# A minibinder against a DUF4265 domain-containing protein

Target, a DUF4265 domain-containing protein from Micromonosporaceae: MTVVQVHFDLPVEHGGWPPVTVESLRAEPVGDDVVRLSGPPRFAFGVSSGDLIRVERDADGRHWATELVAWSGRCTIRVVPFGSGPLRGSLQRVLDAFELFGVCGEGIQQYGIVTLDVPADADLTGVQRVLRTGARDGWWDYEEGCVGDAWLAAAPG

Starting minibinder: DLRRAFEEALAAMRDYAREHGGEAPSAPETRRDRRRLLRDGYVMLREGKDSPALRRALDRAREASERSGSGESPGELAFVLNKALRRRARERAQ

The two are predicted to dock like this:
């Protein structure tokens, strides 16, 4: 199976984050100008693993994302475990905390973050409860990189 | 050094609050306190009147914190700041 790199322009944000202006993600071609993302983004908002993305090639042959064709139903959540927190900044311990929900992801040691790939059929209320409890208790901060209506409706009371 | 930089940032934030109204910050004692102080200071600048003196003091404290980040995860401060500032920008747009 052919794997290509798809490039996303990242908007200049606040405080030096994200630390890059372009993010490249692995994808599989599924049509002439459409690819399927192979994993969750590290920085981009509004896209998730499995999304169908329309691409255009530049003069150098690089594929650039131009629009979301179809959302996979998966959510992208990013977590930063605090070095001073109970997990002592461990990216693996973040991954472990969500394993029972069928959530997978990647620790990016260079930036001290975890990008979580939440299946559409996961216990979304349970995932959110763990995230919120950890944030409340000083374990981590997190952001919702890409979520949908089911995630929003599943927010715990 | 780290202590001096945060003492200057604290003083600048207190001066800013006195001049423009607002809650005076408490002295930071922990790494969590220092993160919160920086977050609040940059929010004050974004939401209120610009203050070059406050910005310089905050920038120096941020740089000192990043240099002395023994035990800190790479990027955790930048992540927290960006999230806070993005949230405030979204709230203003609504």
């Amino acid at each position: 199976m052919t794997v290509v790199q798809v490039h996303f322009d990242l908007p200049v944000e606040h405080g030096g984050w994200p630390p890059v202006t372009v993010e490249s993600l692995r994808a599989e071609p599924v049509g002439d100008d459409v690819v399927r993302l192979s994993g969750p983004p590290r920085f981009a908002f509004g896209v998730s693993s499995g999304d169908l993305i329309r691409v255009e090639r530049d003069a150098d042959g690089r594929h650039w994302a131009t629009e979301l064709v179809a959302w996979s139903g998966r959510c992208t959540i990013r977590v930063v475990p605090f070095g001073s927190g109970p997990l002592r900044g461990s990216l693996q311990r973040v991954l472990d905390a969500f394993e029972l929900f069928g959530v997978c992801g990647e620790g990016i040691q260079q930036y001290g973050i975890v990008t979580l790939d939440v299946p559409a059929d996961a216990d979304l209320t349970g995932v959110q409860r763990v995230l919120r409890t950890g944030a409340r208790d000083g374990w981590w901060d997190y952001e919702e990189g890409c979520v949908g209506d089911a995630w929003l409706a599943a927010a715990p009371g | 050094d780290l202590r001096r930089a945060f003492e200057e940032a604290l003083a600048a934030m207190r001066d800013y609050a006195r001049e423009h109204g607002g809650e005076a910050p408490s002295a930071p004692e922990t790494r969590r306190d220092r993160r919160r102080l920086l977050r609040d200071g940059y929010v004050m600048l974004r939401e209120g009147k610009d203050s070059p003196a406050l910005r310089r003091a905050l920038d120096r404290a941020r740089e000192a914190s990043e240099r002395s980040g023994s035990g800190e995860s790479p990027g955790e401060l930048a992540f927290v700041l960006n999230k806070a500032l993005r949230r405030r920008a979204r709230e203003r747009a609504q």

The site combines target strand residues, including V80 and D141 to E143, with loops carrying H14 to W17, F45, F82 to S84 and Y111. The binder meets it mainly through helix 4, with further contacts from helices 2 and 3. All structures and binding effects here come from computation rather than measurement. Each variant is made from, and compared with, the best design so far.

## Helix 4 across the target's strands and loops

As a result of K83L, predicted affinity decreases sharply. Binder K83 forms a salt bridge with target D141 and a hydrogen bond to the backbone of Y142, resting against both. Leucine can supply neither polar interaction, which probably explains the loss, though the variant cannot be placed reliably on the target.

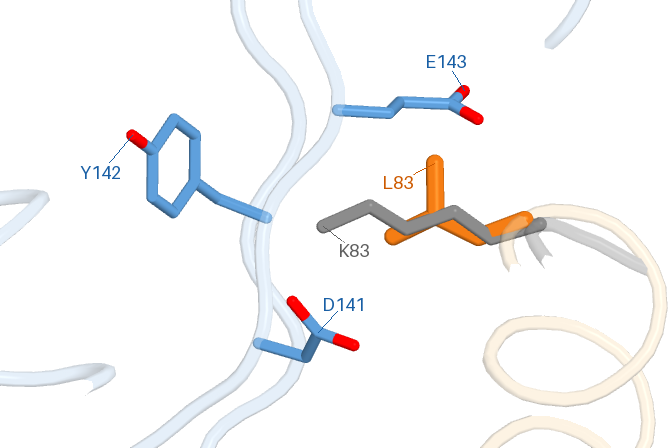
K83L near target D141, Y142 and E143, with the old side chain gray, the new one orange and target residues blue. The close-ups each come from a single predicted structure, whose polar contacts are dashed; the description keeps to bonds found in a majority of the models.

If we introduce P74L, we see looser predicted binding. Binder P74 sits at the start of helix 4 against target Y111. Where leucine would lie is uncertain, but the compact proline ring may suit the helix's first turn better.

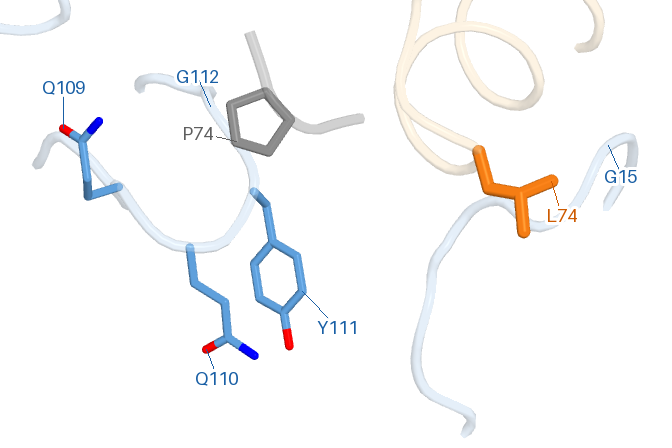
P74L laid onto the earlier design's pose, with target G15, Q110 and Y111.

For binding to the target, E76N is predicted to be very harmful. Binder E76 lies along target F82 and hydrogen-bonds to the backbone of G83. No dependable binding arrangement emerges with asparagine, which may be too short to reach that backbone.

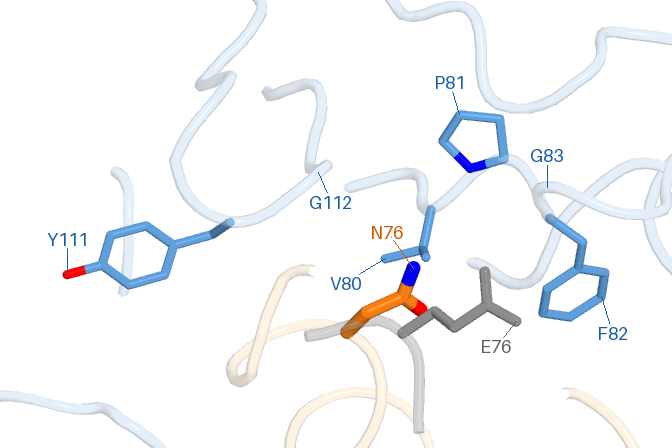
E76N with target V80, P81, F82 and G83.

The N82F variant is one to drop, as it is expected to bind much worse. Binder N82 hydrogen-bonds to the backbone of target H14 and touches W17. The new contacts are unresolved, but a phenyl ring cannot make that bond and may crowd the loop.

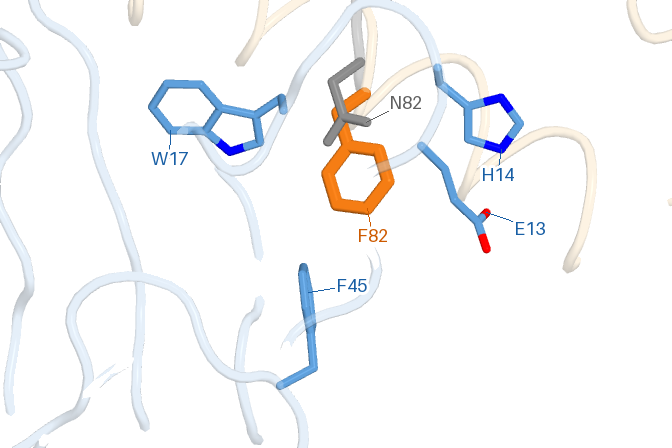
N82F with target E13, H14, W17 and F45.

With F79K, the binder appears to bind far less tightly in the model and finds no convincing position. Binder F79 occupies the middle of the site, among target W17, R78, V80 and D141 to E143. A flexible, charged lysine probably cannot replace the ring's broad packing surface, even with acidic residues nearby.

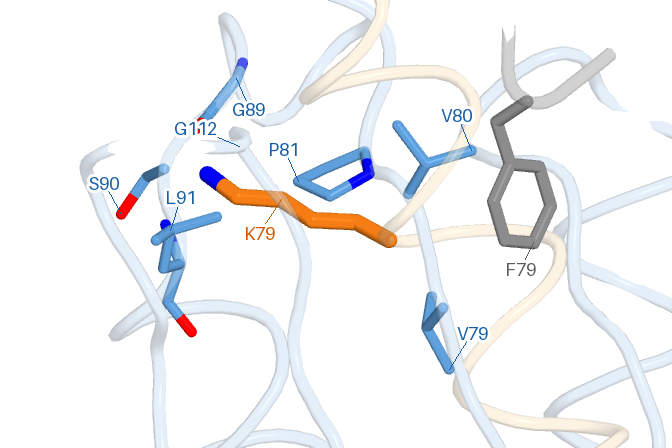
F79K laid onto the earlier design's pose, with target V79, V80 and P81.

As a result of R86V, computed affinity falls steeply. Binder R86 leans on target F45 and forms a salt bridge with E143. Valine's placement is unclear, but it is short and uncharged and would likely give up both interactions.

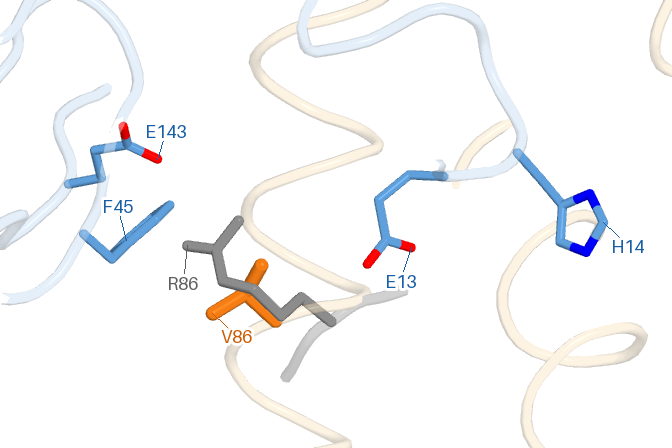
R86V with target E13, H14, F45 and E143.

If we introduce L85M, the model gives looser binding. Binder L85 rests against target H14. Methionine is also hydrophobic but more flexible, and may fit less snugly; the modelled complex is too uncertain to confirm this.

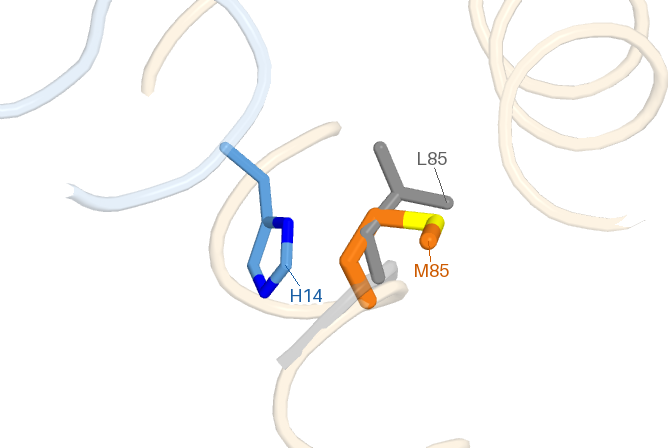
L85M with target H14.

For predicted binding, V80F is about neutral, and it is not carried forward. Binder V80 touches target F82 and D141, whereas the phenylalanine holds no consistent contact. Elsewhere, binder R35 leaves target F82, binder R46 trades target H14 for a salt bridge with E13, and binder Y42 settles against target H14 and G15. These gains and losses may roughly cancel.

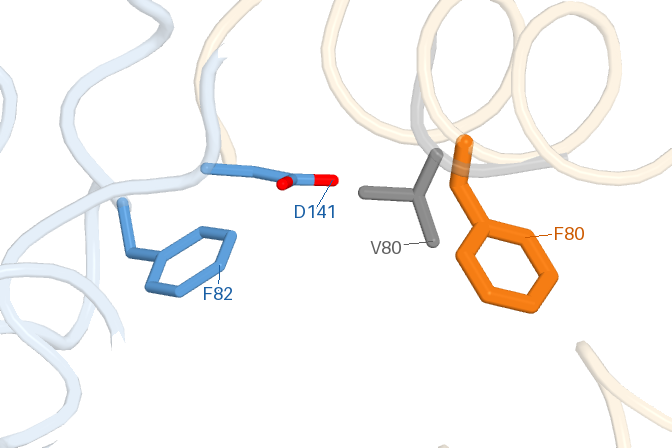
V80F with target F82 and D141.

The N82E variant is dropped, with weaker predicted binding and no clear docking position. Unlike asparagine, a charged glutamate side chain cannot donate a hydrogen bond, which may cost the link to the target H14 backbone. It still does less damage than the bulky phenylalanine.

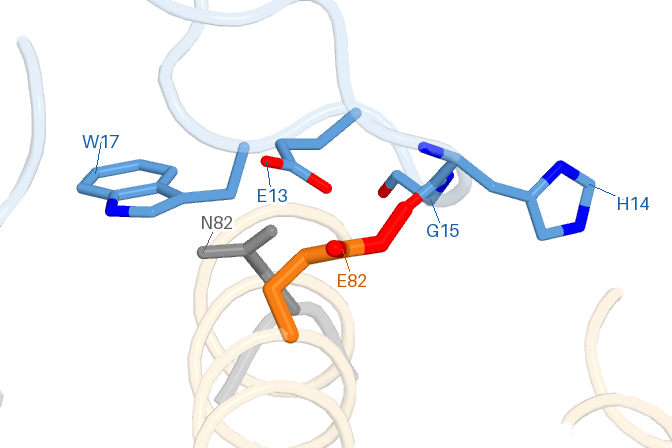
N82E with target E13, H14, G15 and W17.

With R86L, the binder is predicted to hold the target much less tightly. Leucine reaches farther than valine, yet its contacts are also undetermined. The result suggests that hydrophobic bulk near target F45 cannot stand in for the salt bridge with E143.

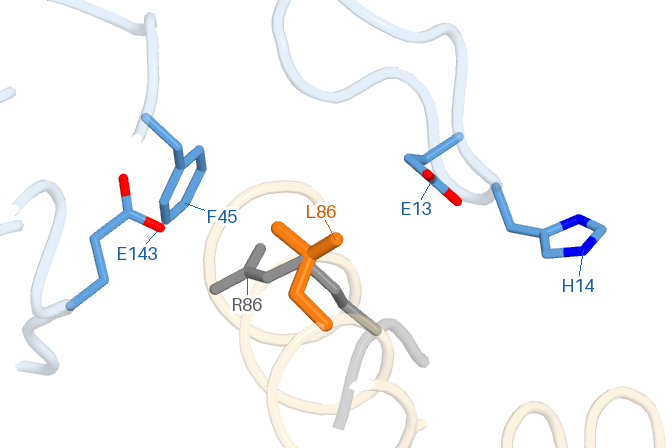
R86L with target E13, H14, F45 and E143.

As a result of L85N, modelled affinity drops greatly, leaving no trustworthy structure of the complex. Small, polar asparagine fares worse than methionine, which suggests that this position beside target H14 benefits from a nonpolar surface. Asparagine's lower preference for helices may also contribute.

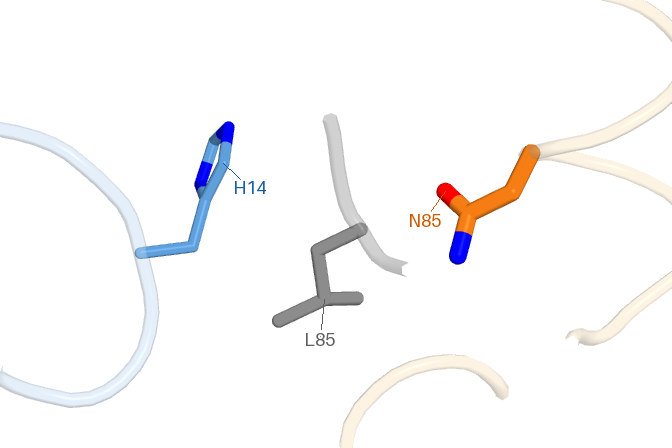
L85N laid onto the earlier design's pose, with target H14.

If we introduce R86P, we can expect looser binding. Proline lacks the charge that pairs with target E143 and tends to disrupt helices. Even so, it costs less than valine or leucine, and there are no reliable new contacts to explain why.

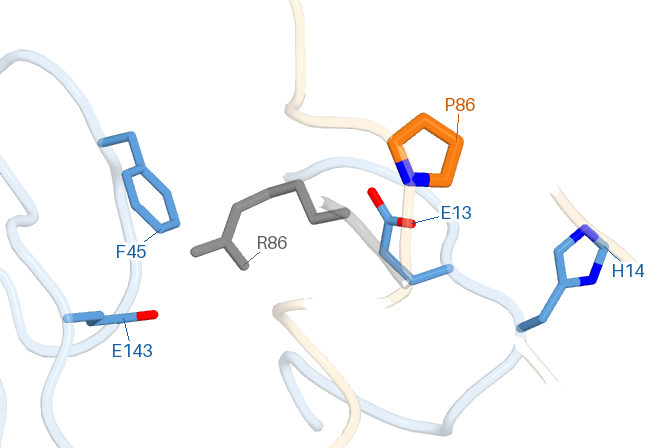
R86P with target E13, H14, F45 and E143.

For binding to the target, E76R is computed to be highly damaging, and the binder's position becomes uncertain. Glutamate can accept a hydrogen bond from the backbone of target G83, while the longer, positive arginine side chain is a donor. Together with E76N, this suggests that the position needs an acceptor of suitable length.

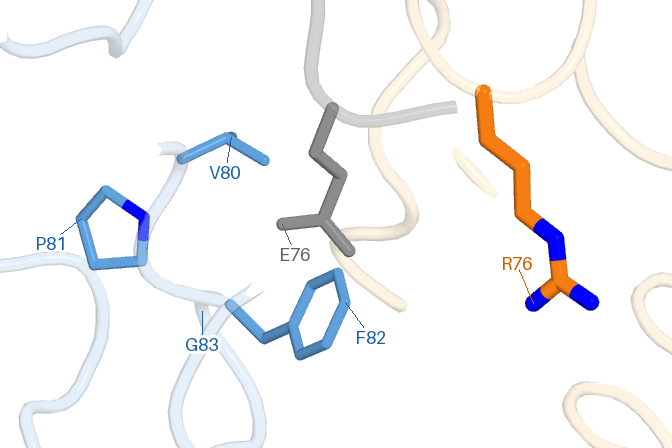
E76R laid onto the earlier design's pose, with target V80 to G83.

## Helices 2 and 3 at target H14 and G15

The R62P variant is predicted to bind worse, so the starting sequence remains the best design so far. Binder R62, in helix 3, touches target G15 and hydrogen-bonds to its backbone. Proline could remove that bond or distort the helix, and without a settled structure the two effects cannot be separated.

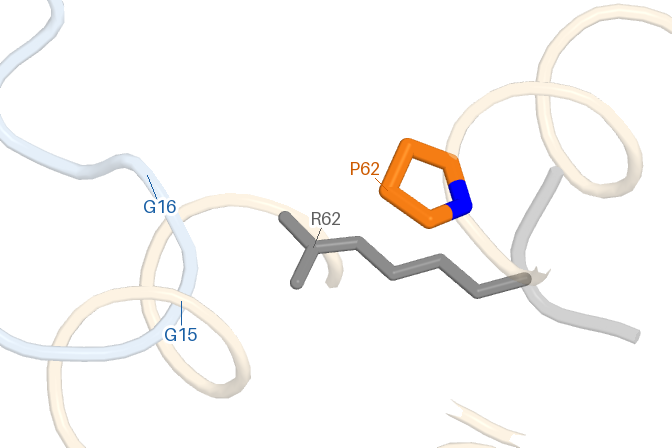
R62P laid onto the earlier design's pose, with target G15 and G16.

With R46Y, the binder appears in the model to bind far more tightly, and this becomes the best design so far. Binder R46, in helix 2, touches and hydrogen-bonds to target H14; tyrosine gives up the bond and lies against both H14 and G15. A flat ring plausibly suits the exposed backbone around a glycine.

Nearby, binder N82 moves its hydrogen bond from the backbone of target H14 to that of W17, and binder K83 stops packing against target Y142. Binder R62 also loses its bond to target G15, so that bond seems dispensable once tyrosine is present.

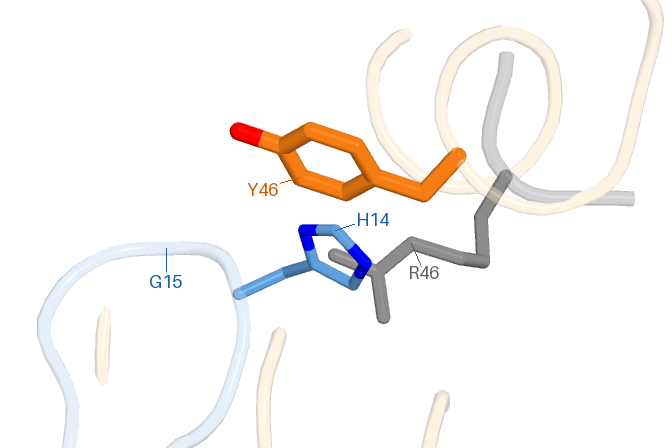
R46Y with target H14 and G15, the old binder laid onto the new pose.

## The start of helix 4 at target W17 and Y111

As a result of G75F, made on the R46Y design, predicted affinity increases, and the change is kept. Binder G75 only grazes target W17 and Y111, whereas phenylalanine nestles against both and reaches P19. It probably fills space that glycine leaves open among these rings.

Binder E72 also gains a hydrogen bond to target S84, and binder E76 meets target V80. Binder F79 exchanges target R78 for I113, while binder P74 comes away from target Y111.

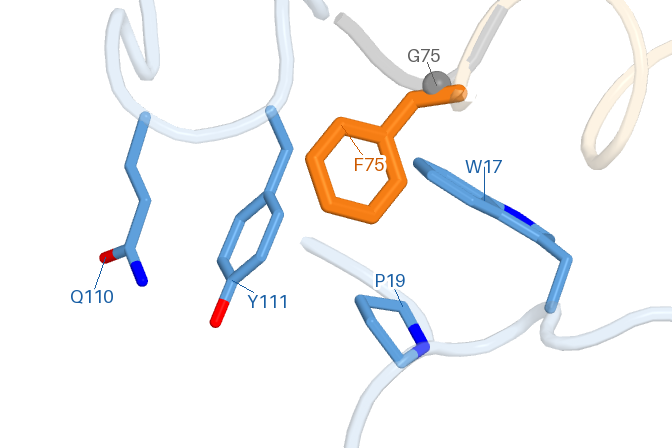
G75F with target W17, P19, Q110 and Y111.

## The whole interface

The best design overall carries R46Y/G75F. It is predicted to bind far better than the start, and its interface is modelled with confidence.

Final sequence: DLRRAFEEALAAMRDYAREHGGEAPSAPETRRDRRRLLRDGYVMLYEGKDSPALRRALDRAREASERSGSGESPFELAFVLNKALRRRARERAQ

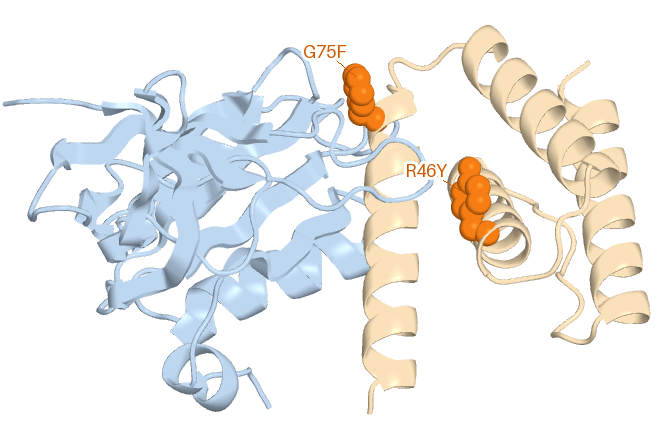
The final complex, with the target pale blue, the binder pale orange and the R46Y/G75F side chains as orange spheres.

The predictions favor aromatic side chains at three binder positions: F79 across the target's strands and W17, F75 among target W17, P19 and Y111, and Y46 against target H14 and G15. Around these rings, they favor long, positive side chains at binder 83 and 86, paired with target D141 and E143. They also favor binder E76 and N82, which hydrogen-bond to the target's loop backbone at G83 and W17.

Binder R62, P74 and L85 do better than the replacements tried, although none is among the final design's main contacts, while binder position 80 tolerates phenylalanine without benefit. The changes to avoid, on these predictions, are lysine in place of the central ring, hydrophobic residues in place of the salt bridges, altered size or charge at the backbone-binding positions, and proline at binder 62 or 86.